Designing a nanobody against NirD

The target is NirD, the small subunit of nitrite reductase from Gammaproteobacteria: MSQLAYALENQPEIQQQPVLLCQQQDLVPYSGVAARFAEHAIALFYLPGKEVELYGVSHIDPASGAPVMAHGLLGESKGAFYIAAPLHKQQYQLSDGQCLSDSTLKLQVFNVQLQHGQVWLLPPME

The starting nanobody, numbered sequentially along its chain like the target: QVQLVESGGGLVQPGRSLRLSCAASGYSVSNYMMAWYRQAPGKQRELVASIFIDGSTDYADSVKGRFTISRDNGKNTVYLQMNSLKPEDTAVYYCNVDGRDYWGQGTQVTVSS

Structure prediction before any mutation:
Amino acid sequence: MSQLAYALENQPEIQQQPVLLCQQQDLVPYSGVAARFAEHAIALFYLPGKEVELYGVSHIDPASGAPVMAHGLLGESKGAFYIAAPLHKQQYQLSDGQCLSDSTLKLQVFNVQLQHGQVWLLPPME
Amino acid sequence: QVQLVESGGGLVQPGRSLRLSCAASGYSVSNYMMAWYRQAPGKQRELVASIFIDGSTDYADSVKGRFTISRDNGKNTVYLQMNSLKPEDTAVYYCNVDGRDYWGQGTQVTVSS
């Protein structure tokens, strides 16, 4: 048993269970709502009627470092959704966080789901 | 790695019961929505039953009152209790995590006299 293995097992940032973030009624259709969990600020985008109805991404724009993504402009092209950051206008795909114009920038994506009127943040699989 | 293994299918007479099992590995079944789907020959895969994080359940109209989804967190397993089976329940049954495009081999249920 190594000191490294012990330190990795005690890292506090690994989420182990689902977290209830908010209720569906707290969301605004086709607009961003910011939520917090531990050190994370999460921008939630609610898209009722679409194949994927809820996306969660970091509220922190990786280009600027500012907590602004819930205020970004939502766009759709060919069924894919993206969000344009307010400050520097970088566009990030909501499904995977990839910046459309700069392959070195990526918005963190969170696994969020609506279940029976509740918005859950799910732990990572594996 | 995430793995889902279905079992418990078989050939049964109408009106009988079967219990399907879905053993999961690589994650905890209590952390995600889990579901059973089925696919009959020549048809699209259809949702049969769901169990949500808070333990609540939903069922397709065709199986309400006959099928019960449940989970055993200690065994990391999801079940489908199928009572009063009908020939139209004949299908390959698949379990699924979180609606993801992860599909195993499934387990065949055949209801026939």
């Amino acid at each position: 048993m190594s000191q490294l293995a012990y330190a990795l097992e005690n890292q506090p940032e690994i989420q182990q269970q689902p977290v209830l973030l908010c209720q569906q009624q707290d969301l605004v259709p086709y607009s961003g709502v910011a939520a917090r969990f531990a050190e994370h600020a999460i921008a939630l985008f609610y898209l009722p009627g679409k194949e994927v109805e809820l996306y969660g991404v970091s509220h922190i724009d990786p280009a600027s470092g500012a907590p602004v993504m819930a205020h970004g402009l939502l766009g759709e092209s060919k069924g894919a959704f993206y969000i344009a950051a307010p400050l520097h206008k970088q566009q990030y795909q909501l499904s995977d966080g990839q910046c459309l114009s700069d392959s070195t920038l990526k918005l963190q994506v969170f696994n969020v789901q609506l279940q029976h009127g509740q918005v859950w943040l799910l732990p990572p699989m594996e | 790695q995430v793995q889902l293994v279905e079992s418990g299918g078989g050939l049964v007479q109408p009106g009988r019961s079967l219990r399907l099992s879905c053993a999961a590995s690589g994650y905890s079944v209590s952390n995600y929505m889990m579901a059973w789907y089925r696919q009959a020959p020549g048809k699209q895969r259809e949702l049969v039953a769901s169990i949500f994080i808070d333990g609540s359940t939903d069922y397709a109209d065709s199986v309400k009152g006959r099928f019960t989804i449940s989970r055993d967190n200690g065994k990391n397993t999801v079940y489908l209790q199928m009572n009063s089976l009908k020939p139209e329940d004949t299908a390959v049954y698949y379990c699924n995590v979180d609606g993801r495009d992860y599909w195993g081999q499934g387990t065949q249920v055949t209801v026939s006299s």

All structures and outcomes here are computed predictions, and none has been checked by experiment.

What happens with Asp54Asn and Ser56Ala in the nanobody's CDR2, where Asp54 grazes the target's Gln118 and Ser56 hydrogen-bonds to its His116? The result is a poorer predicted binder than the starting design, with no reliable placement on NirD. Alanine lacks serine's hydrogen-bonding hydroxyl, a plausible cost, though removing the charge at 54 may also matter.

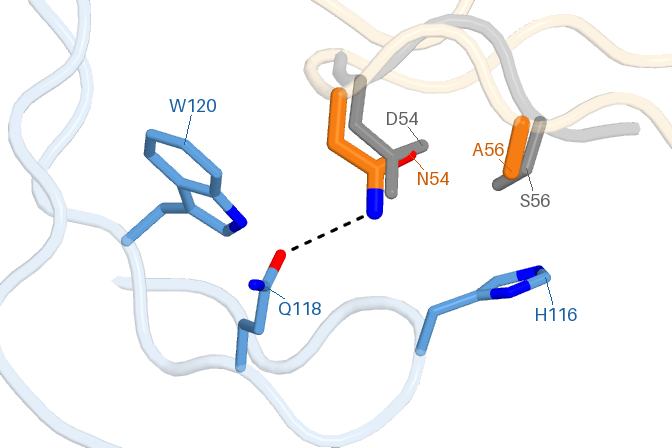
Asp54Asn and Ser56Ala near the target's His116, Gln118 and Trp120, with old side chains gray, new ones orange and target residues blue. Each close-up shows one of several predicted models, with close polar atoms joined by dashes; the text goes by what most predictions agree on, which may be fewer bonds.

How do Asn31Phe in CDR1 and Phe52Met and Ile53Thr in CDR2 fare? Asn31 hydrogen-bonds to the target's Gln16 backbone and touches its Pro18 and Pro123. Phe52 lies against the target's Gln115 and His116, while Ile53 meets its Pro18, Gln115 and Trp120 and makes a backbone hydrogen bond to Gln115. The modelled interface improves, and all three edits are kept. Phe31 rests on both prolines without the Gln16 bond, Met52 retains the old partners, and Thr53 trades packing for another hydrogen bond to Gln115. The nanobody's Met33 gains contacts, while its Tyr32 and Asp98 lose hydrogen bonds. An aromatic ring on prolines and a hydroxyl beside glutamine are sensible pairings, but the credit cannot be divided.

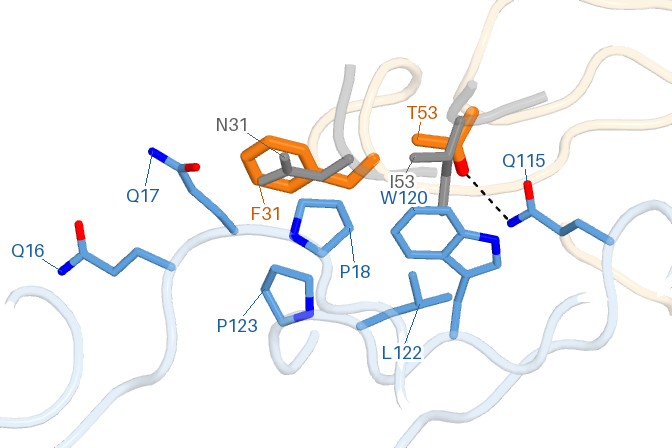
Asn31Phe and Ile53Thr with the target's Gln16, Pro18, Gln115, Trp120 and Pro123.

What about Met33Lys in CDR1 with Asp98Asn in CDR3? Both old residues meet the target's Gln113, Met33 through a backbone hydrogen bond, and Met33 also touches its Gln115. This is a much poorer predicted binder than the best design so far, and its position is uncertain. Both edits shift the charge in the positive direction, but the contacts do not identify a cause.

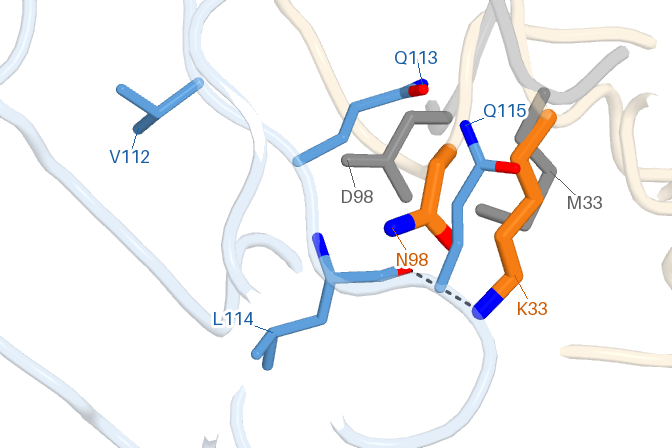
Met33Lys and Asp98Asn beside the target's Gln113 and Gln115.

Can CDR1 take Gly26Val and Tyr27Asp, where Gly26 shares a backbone hydrogen bond with the target's Glu126 and Tyr27 leans on its Met125? The modelled interface deteriorates sharply, leaving no dependable pose. Valine may restrict the backbone, and aspartate replaces a ring suited to methionine with a negative charge near glutamate.

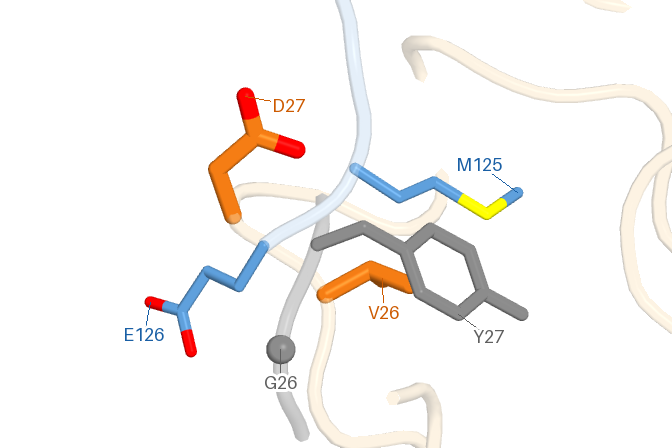
Gly26Val and Tyr27Asp, laid onto the earlier pose, by the target's Met125 and Glu126.

What follows from Asp58Arg in CDR2 and Tyr102Leu in CDR3? Asp58 touches and hydrogen-bonds to the target's His116, and Tyr102 sits against its Met125. Predicted binding is far poorer, with no settled arrangement. Arginine probably suits the histidine less than an acidic acceptor does, and leucine may cover the methionine less well.

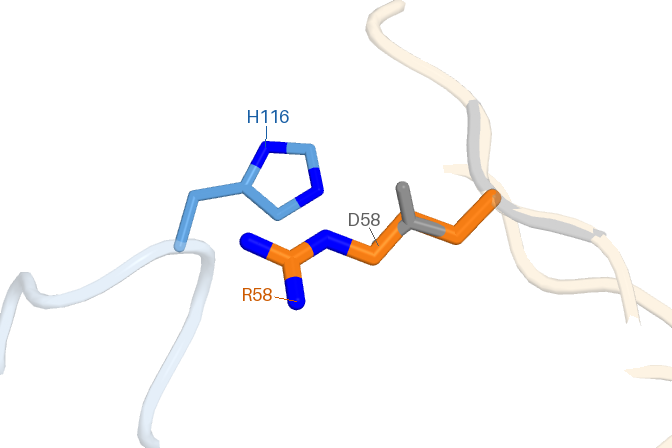
Asp58Arg, laid onto the earlier pose, beside the target's His116.

How does the nanobody respond to Met33Ile and Thr53Ile, given that both old residues contact the target's Gln115 and Met33 also bonds to its Gln113? The modelled interface deteriorates badly and cannot be placed with confidence. Isoleucine removes the hydroxyl at 53, but the starting design docks with Ile53, so branching at 33 or the combination may be responsible.

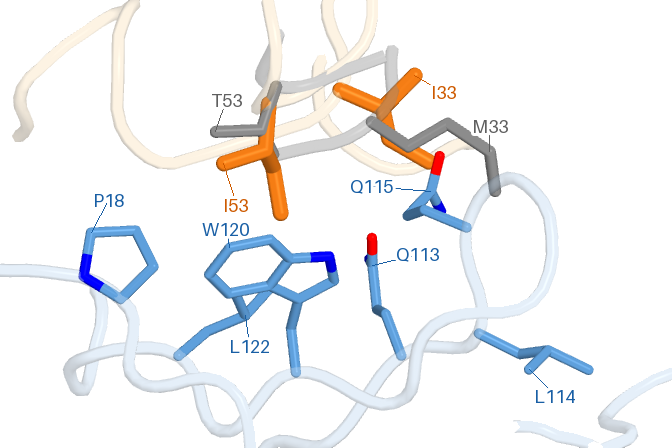
Thr53Ile and Met33Ile near the target's Pro18, Gln113, Gln115 and Trp120.

And Met33Phe with Thr53Leu, at those same contacts with the target's Gln113 and Gln115? This too is a far poorer predicted binder, without a trustworthy pose. Bulky hydrophobic groups may fit this polar stretch of strand badly, though neither edit is tested alone.

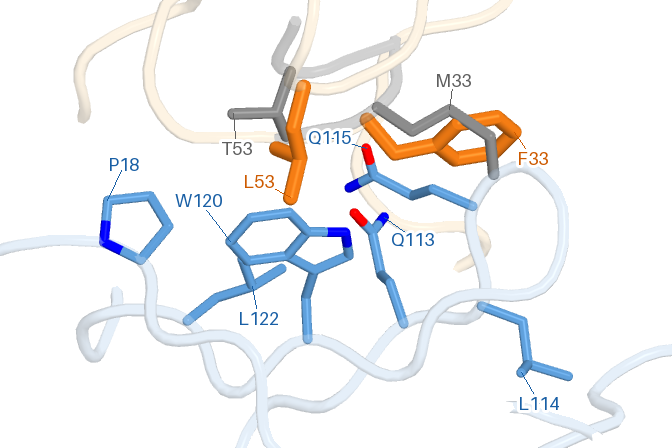
Thr53Leu and Met33Phe, laid onto the earlier pose, near the target's Gln113, Gln115 and Trp120.

What comes of Ser30Gly in CDR1 with Asp98Asn? Ser30 has no lasting target contact, and Asp98 rests against the target's Gln113. The pair gives a better predicted binder and is carried forward. Gly30 stays clear, and Asn98 only brushes the target's Gln113, Leu122 and Met125. The nanobody's Phe31 gains the target's Gln17, and Thr53 gains its Pro18 and Trp120, while Gly26 and Met33 lose their backbone hydrogen bonds. Glycine may let the loop resettle, but its role is not isolated. Asn98 is evidently acceptable in this setting.

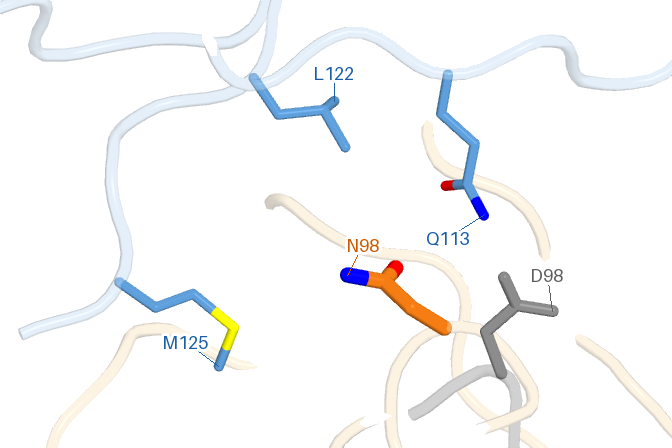
Asp98Asn with the target's Gln113, Leu122 and Met125, the old binder laid onto the new pose.

What do Gly26Tyr and Tyr32Trp do in CDR1? Gly26 now just grazes the target's Glu126, while Tyr32 nestles against its Leu122, Pro123 and Met125 and hydrogen-bonds to the Pro123 and Pro124 backbone. The modelled interface deteriorates severely, and no clear pose emerges. Tryptophan is larger and lacks the hydroxyl, so it may disrupt that fit, though losing glycine could also contribute.

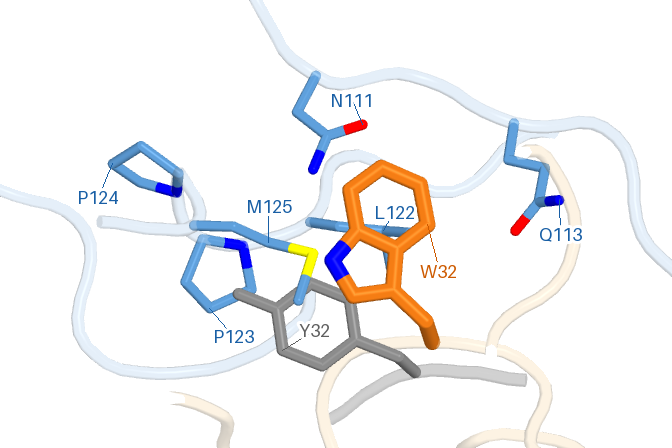
Tyr32Trp, laid onto the earlier pose, against the target's Leu122, Pro123, Pro124 and Met125.

Does Asp101Gly matter, when this CDR3 aspartate has no stable contact with the target? It makes a much poorer predicted binder with no reliable placement. Contacts do not explain this, although Asp101 may help shape the loop.

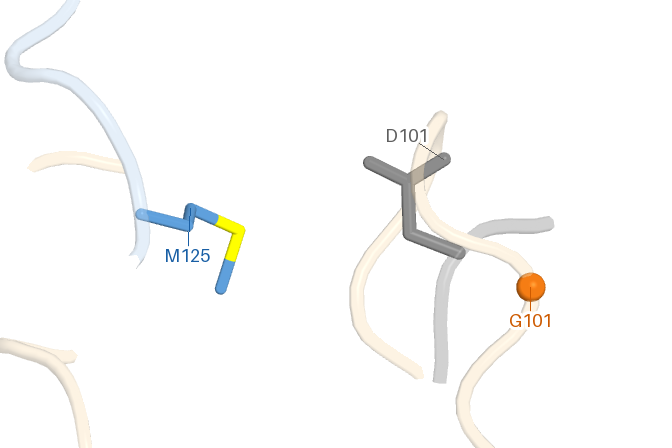
Asp101Gly, laid onto the earlier pose, near the target's Met125.

How about Asp54Val in CDR2 and Arg100Phe in CDR3, with Asp54 now against the target's Trp120 and Arg100 making no regular contact? The modelled interface deteriorates greatly, and the docking becomes uncertain. Valine might seem suited to tryptophan, but aspartate may support the CDR2 turn, and the effect of Phe100 cannot be separated.

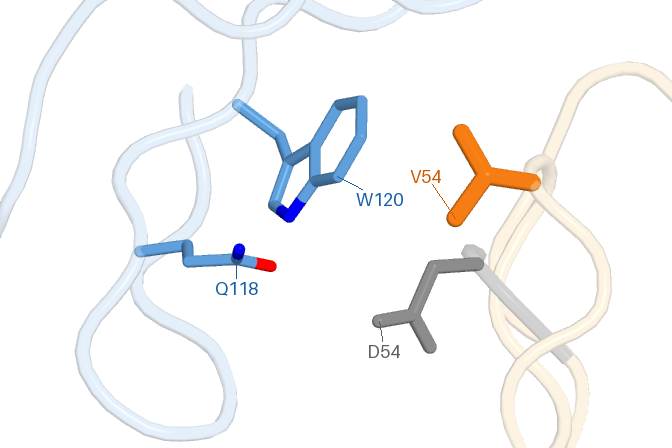
Asp54Val beside the target's Gln118 and Trp120.

What is the effect of Thr53Asp and Asn98Arg? Thr53 touches the target's Pro18 and Trp120 and hydrogen-bonds to its Gln115, while Asn98 skims its Gln113, Leu122 and Met125. The design is a far poorer predicted binder, lacking a convincing pose. Both edits put charges beside nonpolar surfaces, which is probably costly.

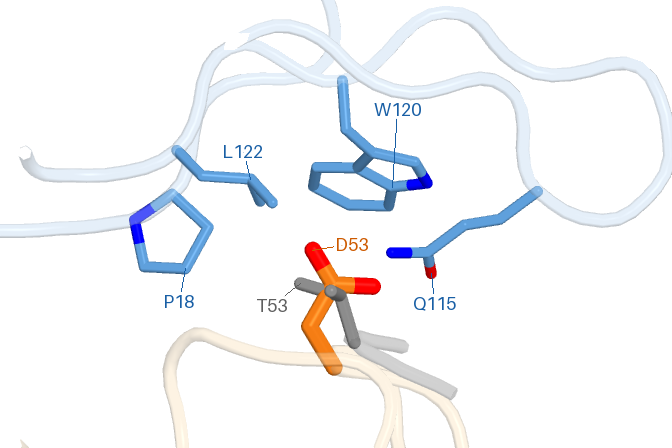
Thr53Asp, laid onto the earlier pose, near the target's Pro18, Gln115 and Trp120.

What does Ser28Thr change, at a CDR1 position with no persistent target contact? The modelled interface improves, and the edit is kept. Thr28 makes no consistent contact either, so any benefit is presumably indirect, perhaps through loop shape.

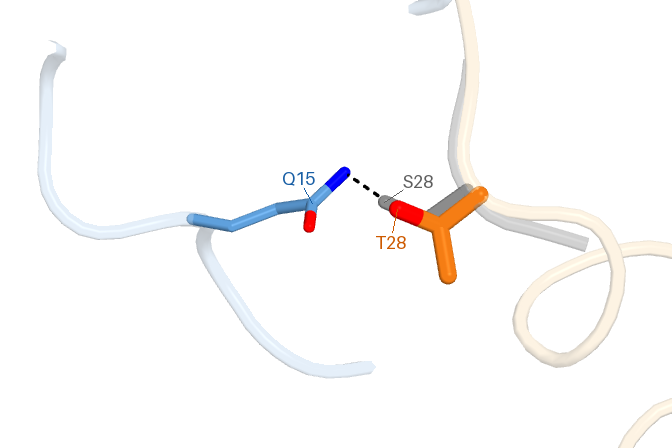
Ser28Thr near the target's Gln15.

How do Asp58Tyr and Asn98Gly turn out, when Asp58 hydrogen-bonds to the target's His116 and Asn98 lightly meets its Asn111, Gln113, Leu122 and Met125? Predicted binding is far poorer than for the best design so far, with no assured pose. As with arginine, tyrosine at 58 gives up an acidic partner for histidine, though glycine may also loosen CDR3.

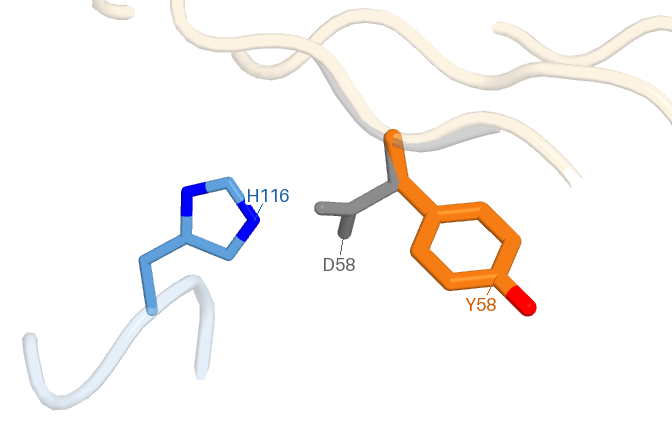
Asp58Tyr, laid onto the earlier pose, beside the target's His116.

What does Asp101Gly do with Thr28 in place and Asp101 still off the target? Again the modelled interface deteriorates sharply and has no dependable placement. The repeat supports an indirect role for this aspartate.

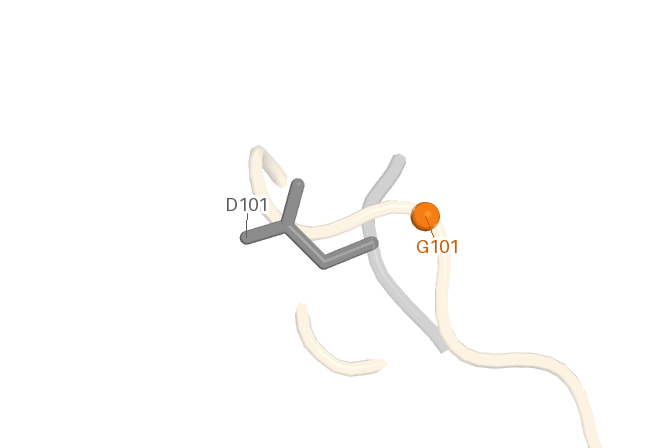
Asp101Gly, laid onto the earlier pose, with no target residue close enough to draw.

What happens with Met33Lys and Met34Gln in CDR1, where Met33 now only brushes the target's Gln113 and Gln115 and Met34 has no sustained contact? This step yields a better predicted binder, and both edits stay. Lys33 grazes the same glutamines and Gln34 remains off the target, so contacts do not explain the gain. Lys33 and Asn98 fared badly together earlier, suggesting that their effect depends on the surrounding residues.

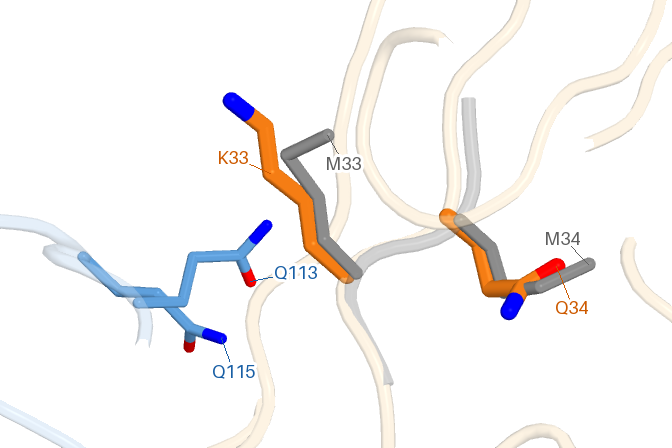
Met33Lys and Met34Gln with the target's Gln113 and Gln115.

The best design overall carries Ser28Thr, Ser30Gly, Asn31Phe, Met33Lys, Met34Gln, Phe52Met, Ile53Thr and Asp98Asn. It is a far better predicted binder than the start, with a moderately confident interface: QVQLVESGGGLVQPGRSLRLSCAASGYTVGFYKQAWYRQAPGKQRELVASIMTDGSTDYADSVKGRFTISRDNGKNTVYLQMNSLKPEDTAVYYCNVNGRDYWGQGTQVTVSS

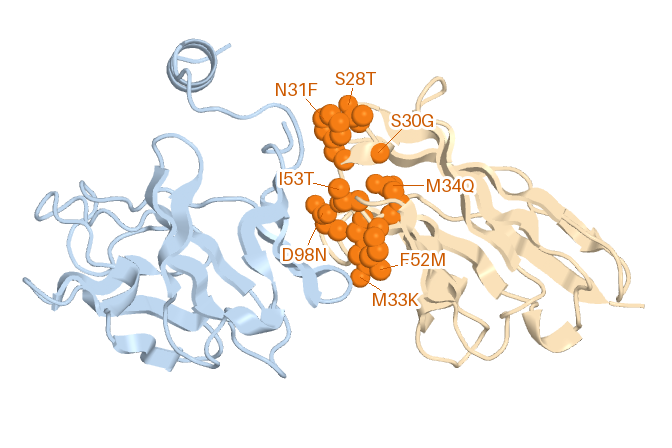
The final complex, with the target pale blue, the nanobody pale orange and side chains that differ from the start as orange spheres.

So what does NirD want from a binder? The predictions favor aromatic and nonpolar cover for its proline- and methionine-bearing loops. The nanobody's Phe31 lies on the target's Gln17, Pro18 and Pro123, and Tyr32 fits against its Leu122, Pro123 and Met125 while bonding to the Pro123 backbone. The nanobody's Val2, Tyr27, Val97 and Tyr102 also surround that methionine. Around the target's Gln115 and His116, the predictions favor small hydrogen-bonding side chains, Thr53 for the glutamine and Ser56 and Asp58 for the histidine, with Met52 packing alongside.

They disfavor removing the nanobody's Asp101, despite its lack of target contact. With less certainty, since these edits come in pairs, they argue against replacing Gly26, Tyr27, Asp54 or Asp58, enlarging Tyr32, placing larger hydrophobic groups or a charge at 53, and putting arginine or glycine at 98.